The binder covers a largely helical patch on a STAS domain-containing protein from Streptomycetaceae, where nonpolar side chains lie among charged ones and loops form the edges. It is a 65-residue minibinder made of two helices joined by a loop. All structures and binding outcomes here are computed, and none has been measured.

Target sequence: MATTVTLDGELDLLTTARTTGLLAAAALTTSDIVVDLRSVTFMDATGLGPLVRTACQMGRRGGRVTLVVTDPWLERVLRLARLTDLFTVVRQCGDADTYCPRHA

Starting binder sequence: MIIFDIDDEEVRRELRRIARKLFEILLKTIEKYFKKNGNKPDYDKIMKIFDKFEKLMQEILKRLQ

Predicted structure:
């Protein structure tokens, strides 16, 4: 069973410690973490850092971090940084009631 | 550090403006890295780049206060 961490608002320097703590807590209970980013309204490099570190940790354990992303800008960021090899990215559930439903 | 104690929305807004510009620079830096190398990403190097940006943002926040 995967542990889901839902993030919202701004992922930046002011929230980095909180994001790191949430991901670390999830990592204590599983090696398979789902991070829901659909409610995130802003992200910069400092906000992305904890996600990258956690993905490296889970990958070393044979697990994974799955990101739920619907924002095209964020998908571009992940692709440019070649982080799509590090994360499993679910951006849109083709059907309305799938594992990661998309909301308007 | 619990919080940078941003007690003025103007400082918070300025921090975000600067962070947005730095993030664009980060993206260009990473893009140039992959264009030159074309190989698998070196996650340690990528994490170091992110760490440097975090430290830079911390210094900028100190100067805004």
């Amino acid at each position: 069973m995967a542990t889901t961490v839902t993030l919202d608002g701004e992922l930046d320097l002011l929230t980095t410690a909180r994001t790191t703590g949430l991901l670390a807590a999830a990592a204590l209970t599983t090696s398979d973490i789902v991070v829901d980013l659909r409610s995130v309204t802003f992200m910069d490099a400092t906000g992305l850092g904890p996600l990258v570190r956690t993905a490296c940790q889970m990958g070393r354990r044979g697990g994974r971090v799955t990101l739920v992303v619907t924002d095209p800008w964020l998908e571009r960021v992940l692709r440019l940084a070649r982080l799509t090899d590090l994360f499993t990215v679910v951006r849109q559930c083709g059907d309305a009631d799938t594992y990661c439903p998309r909301h308007a | 550090m619990i919080i940078f104690d941003i007690d003025d929305e103007e400082v918070r807004r300025e921090l975000r403006r600067i962070a947005r510009k730095l993030f664009e620079i980060l993206l260009k830096t990473i893009e140039k890295y992959f264009k030159k190398n074309g190989n698998k990403p070196d996650y340690d190097k990528i994490m170091k780049i992110f760490d440097k940006f975090e430290k830079l943002m911390q210094e900028i926040l100190k100067r805004l206060q």

Substitutions are always in the binder. Each variant is built on and compared with the working design, the best one up to that point.

What does F34→L do, late in the first helix? Computed binding stays about the same, and the starting design is kept. Leucine rests against the target's R82 as phenylalanine did, although binder I30 loses contact with target A81. An aromatic ring seems unnecessary for this contact.

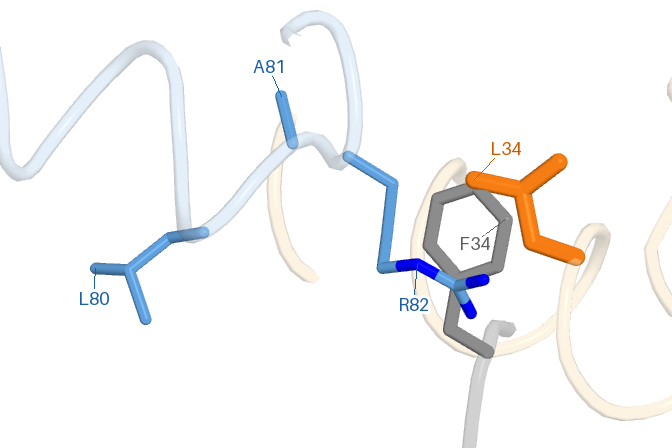
F34→L beside target L80, A81 and R82, with the old side chain gray, the new one orange and target residues blue. These views use one predicted model apiece and draw its polar contacts as dashes; the discussion ignores those that don't recur across predictions.

How does the first helix respond to A19→Y with E31→S? The pair is predicted to weaken binding and is dropped. A19 sat against target D44 and E31 grazed target L80, but the variant cannot be placed reliably. Tyrosine may crowd a space suited to alanine, though either substitution could be responsible.

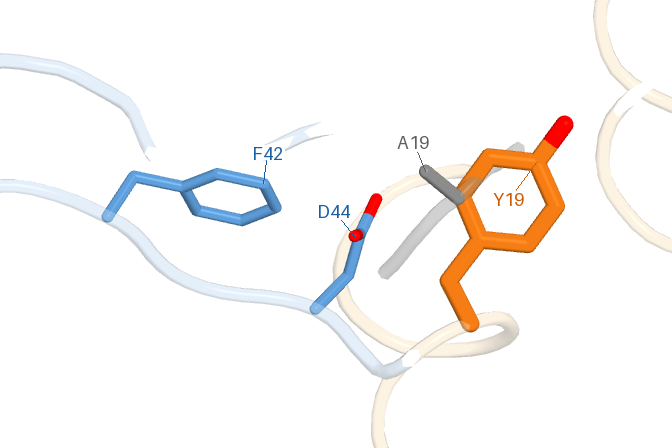
A19→Y with target F42 and D44.

What follows from R20→K in the first helix and Y43→N in the second? Predicted affinity hardly moves, so neither is kept. Lysine lies against target F42, which arginine only brushed, while the smaller asparagine retains tyrosine's contact with target C56 but not L86. The effects may be minor or may cancel.

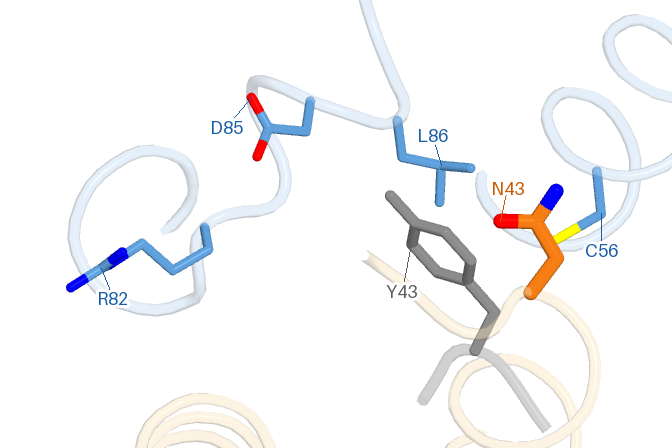
Y43→N with target C56, R82, D85 and L86.

What about F34→W together with N39→G in the connecting loop? They are predicted to stabilize the complex, and both enter the working design. The larger tryptophan ring covers target A81 as well as R82. N39 scarcely reached R82, whereas glycine makes a backbone hydrogen bond to it, perhaps because it lets the loop bend more freely. Binder L15 and F53 also pick up target L13 and T46, respectively. Neither substitution can be credited alone.

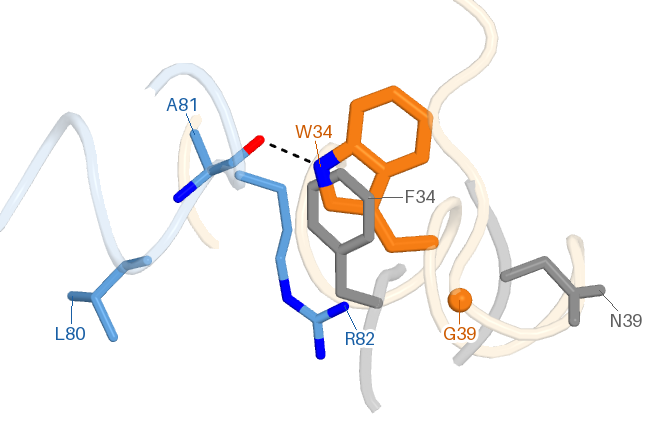
F34→W and N39→G with target L80, A81 and R82.

How does M57→Q fare in the second helix? Computed binding goes down, and methionine stays. It lay against target L13, while glutamine hydrogen-bonds to target D44 and touches T46. Binder L15 also loses target L13 and L14, and binder F53 loses T46. The new polar bond apparently cannot repay the lost nonpolar packing.

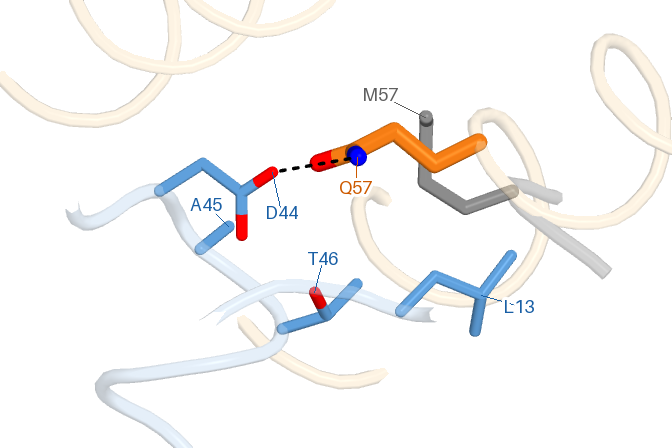
M57→Q with target L13, D44, A45 and T46.

What happens with L27→R, midway along the first helix? The predicted loss is large, and leucine is retained. It nestled against target W73 and V77, and with arginine no dependable bound arrangement emerges. Forcing a charge onto this hydrophobic surface is the likely cost.

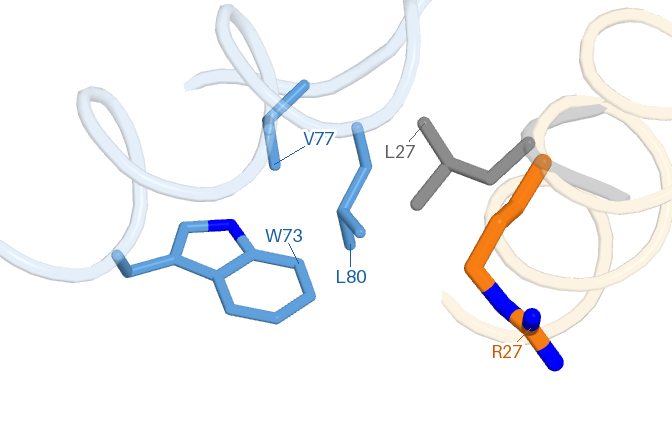
L27→R laid onto the earlier design's pose, with target W73, V77 and L80.

And F53→K in the second helix? Predicted affinity decreases sharply, so it is set aside. The ring covered target A45 and T46, whereas the lysine variant has no trustworthy placement. A flexible, charged chain probably replaces that broad nonpolar face poorly.

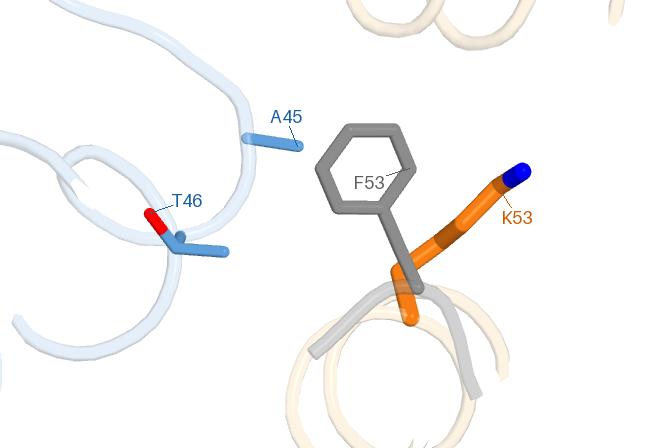
F53→K with target A45 and T46.

What comes of combining R16→M and W34→F in the first helix? They are predicted to destabilize the complex severely, and both are discarded. R16 formed a salt bridge with target E10 and touched F42, while W34 covered target A81 and R82. The variant's position on the target is uncertain. Since the starting design also had F34, suspicion falls on the missing salt bridge, but R16→M is not tested alone.

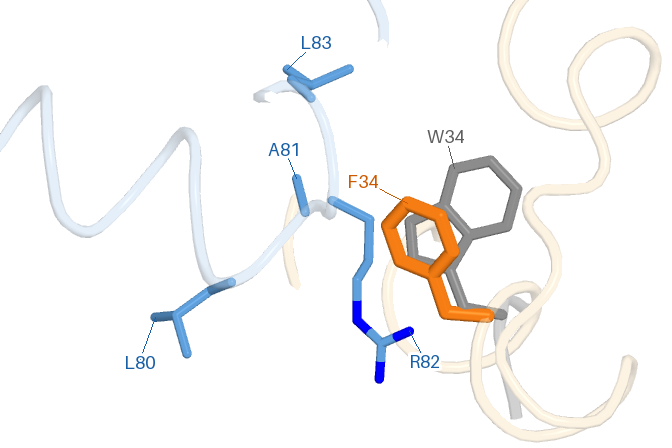
W34→F laid onto the earlier design's pose, with target L80, A81, R82 and L83.

How do I3→M and L27→F, both in the first helix, compare? They bring a predicted loss and are not adopted. Neither residue at position 3 holds a steady target contact. Phenylalanine keeps target V77 but trades W73 for L80 and A81. Binder F23 gains target L48 and binder D44 pairs with target R60, yet binder L15 loses target L13 and L14, and I30 loses A81. The bulkier ring may shift the helix, though its effect is not isolated.

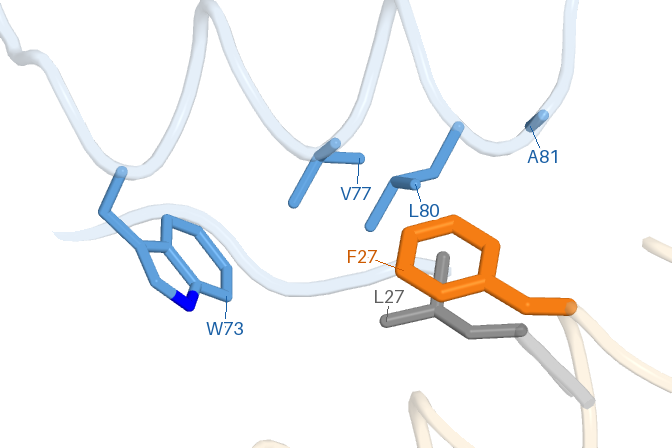
L27→F with target W73, V77, L80 and A81.

What if the first helix takes two tyrosines, F23→Y and W34→Y? Computed binding goes down, leaving the working design unchanged. Y23 keeps target A45, W73 and V77 but exchanges D44 for L48. Y34 retains target R82 and hydrogen-bonds to its backbone but gives up A81, which binder L27 now touches. A hydroxyl in the nonpolar site at 23, or the smaller ring at 34, could account for the result.

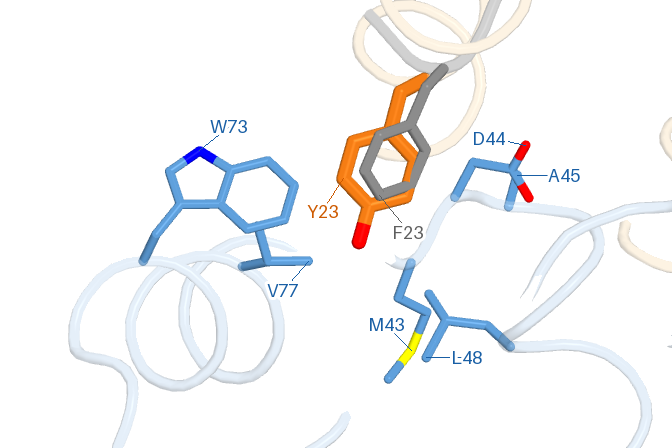
F23→Y with target M43, D44, A45, L48, W73 and V77.

What does M1→N do at the binder's N terminus? It is predicted to strengthen binding and is carried forward. Neither residue steadily touches the target. Elsewhere, binder M47 gains target G49 and loses R53, binder D51 loses its salt bridge to R53, and W34 loses target A81. These shifts offer no clear explanation.

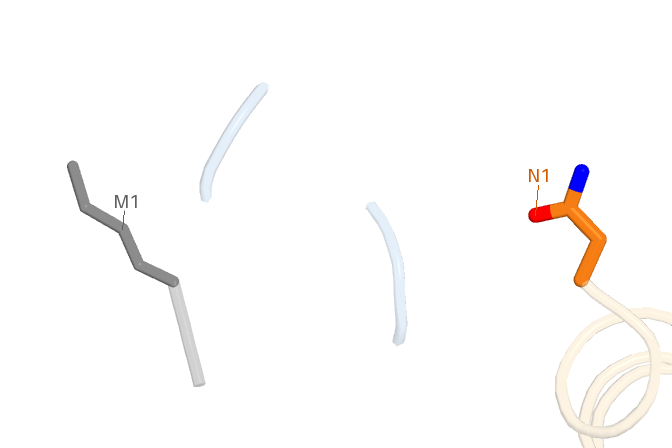
M1→N, with the old binder laid onto the new pose and no target residue near enough to draw.

What is the effect of L15→H in the first helix? Computed binding goes down steeply, so leucine remains. It packed against target L13 and L14, while histidine merely skims target D12 and D44. Other contacts rearrange, with binder R12 losing target L14 and Y43 losing L83, while binder D44 gains a salt bridge to target R60. The polar ring seems a poor partner for the two leucines.

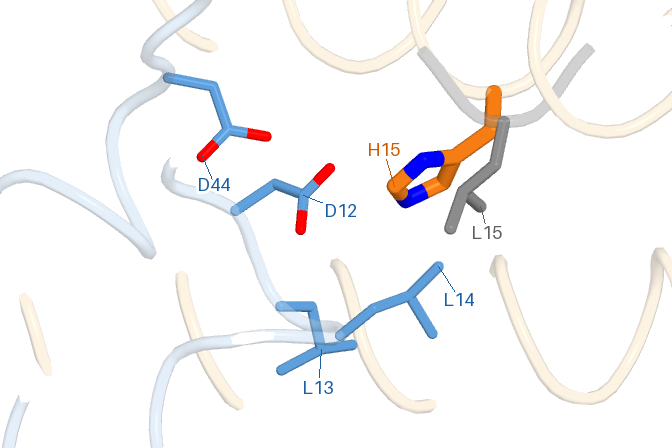
L15→H with target D12, L13, L14 and D44.

What about reversing a charge in the second helix with E54→R? Predicted affinity increases, and arginine joins the working design. Both side chains lie against target T46, and the salt bridge that E54 originally made with target R53 is already absent. Arginine might better suit nearby acidic groups, but the contacts do not show why it is favored.

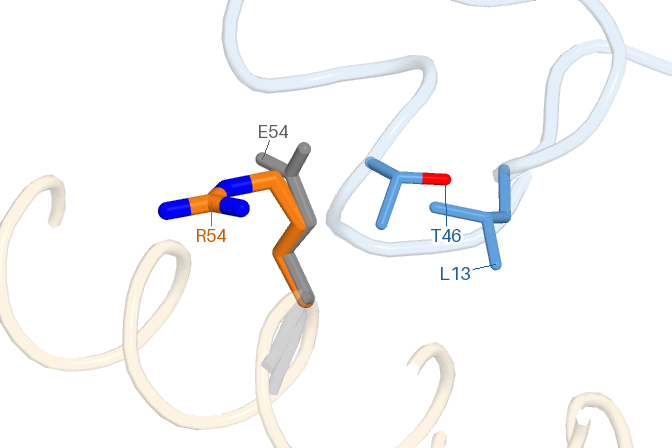
E54→R with target L13 and T46.

How do the neighboring substitutions I46→L and M47→L fare in the second helix? They yield a predicted gain, and both are kept. I46 only grazed target A81 and L83, whereas leucine settles against L83. L47 preserves methionine's contacts with target G49 and V52 and adds R53. A closer nonpolar fit is plausible, though their separate contributions are unknown.

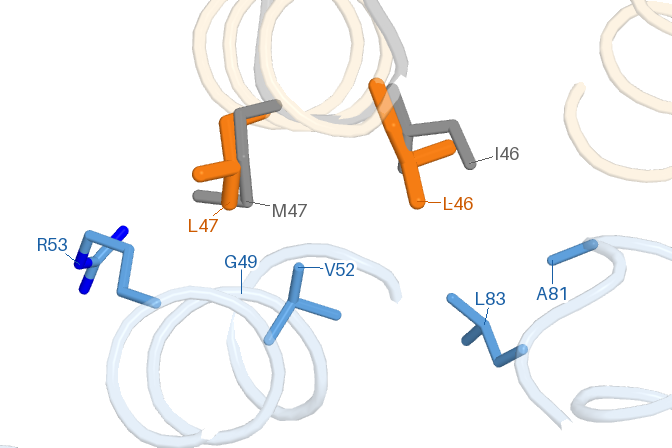
I46→L and M47→L with target G49, V52, R53, A81 and L83.

What does R20→K do on its own? Computed binding is essentially unchanged, and arginine stays. In this design both residues lean on target F42, suggesting that either long, positively charged chain serves.

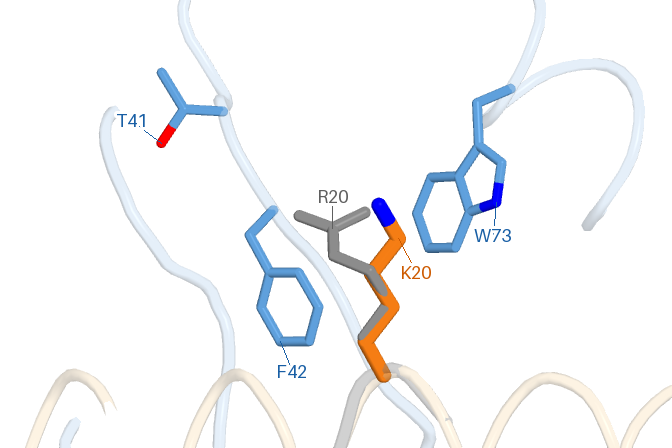
R20→K with target T41, F42 and W73.

How about F4→P, near the start of the first helix? There is no appreciable predicted change, and it is not adopted. Neither residue has a lasting target contact. Proline usually disrupts helices but is often tolerated in their first turn, which may apply here.

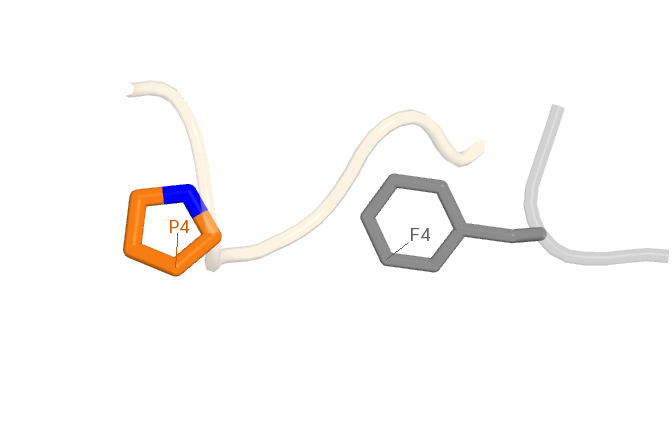
F4→P, with the old binder laid onto the new pose and no target residue close enough to show.

What results from Q58→E in the second helix? Predicted affinity holds roughly level, so glutamine remains. The two similarly shaped side chains both touch target L13, and the added charge appears to matter little.

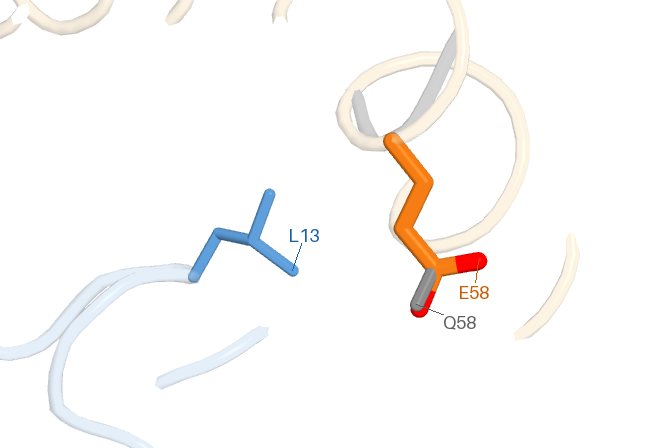
Q58→E with target L13.

And R20→K paired with E31→Q in the first helix? The pair is predicted to weaken binding greatly and is left out. Position 20 still touches target F42, and position 31 still touches L80. Elsewhere, binder A19, W34 and L47 lose target F42, A81 and G49, respectively, while binder F23, F50 and M57 gain L48, V52 and T46. Because R20→K alone was neutral, E31→Q or the combination is implicated, although the contacts give no clear cause.

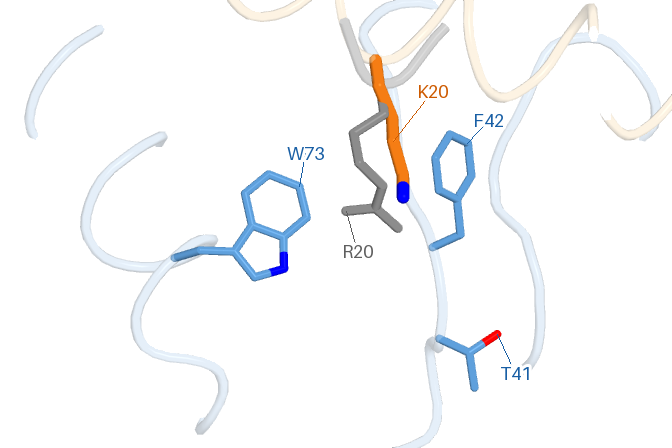
R20→K with target T41, F42 and W73.

The best design overall carries M1→N, F34→W, N39→G, I46→L, M47→L and E54→R. Its predicted binding is far stronger than the starting design's, and its interface is modelled with confidence.

Its sequence is: NIIFDIDDEEVRRELRRIARKLFEILLKTIEKYWKKNGGKPDYDKLLKIFDKFRKLMQEILKRLQ

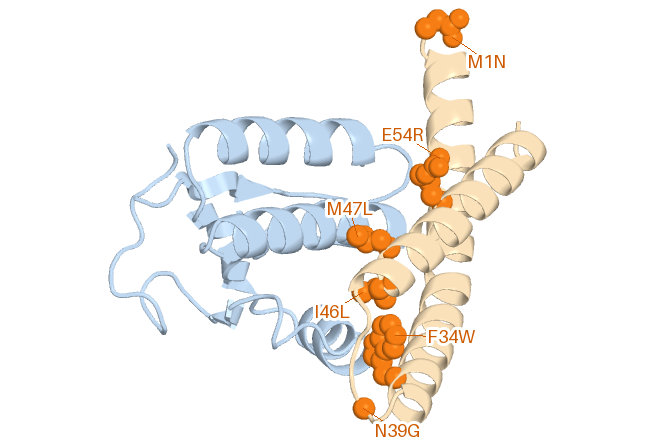
The whole final complex, with the target pale blue, the binder pale orange and side chains that differ from the start as orange spheres.

The predictions favor a nonpolar core on this target. Binder F23 and L27 cover the surface around target V77, with F23 reaching W73, while binder F50 and F53 meet around target A45. Leucines at binder positions 46 and 47, favored as a pair, fit target L83 and the G49, V52 and R53 patch. Hydrophobic residues at binder positions 15 and 57 suit the end near target L13 and L14. At the other end, tryptophan at 34 together with glycine at 39 engages target A81 and R82 through packing and backbone hydrogen bonds.

Around this core, the favored design keeps salt bridges from binder R16 to target E10 and from binder E24 to target R76, along with glutamate at 31 and arginine at 54. Its asparagine at 1 is favored for no evident reason, and positions 4, 20 and 58 tolerate the single substitutions tried. The predictions argue against positive charge at 27 or 53 and polar replacements at 15 or 57, and less certainly against larger side chains at 19, 23 or 27. An extra hydrogen bond or salt bridge is not expected to make up for lost hydrophobic packing.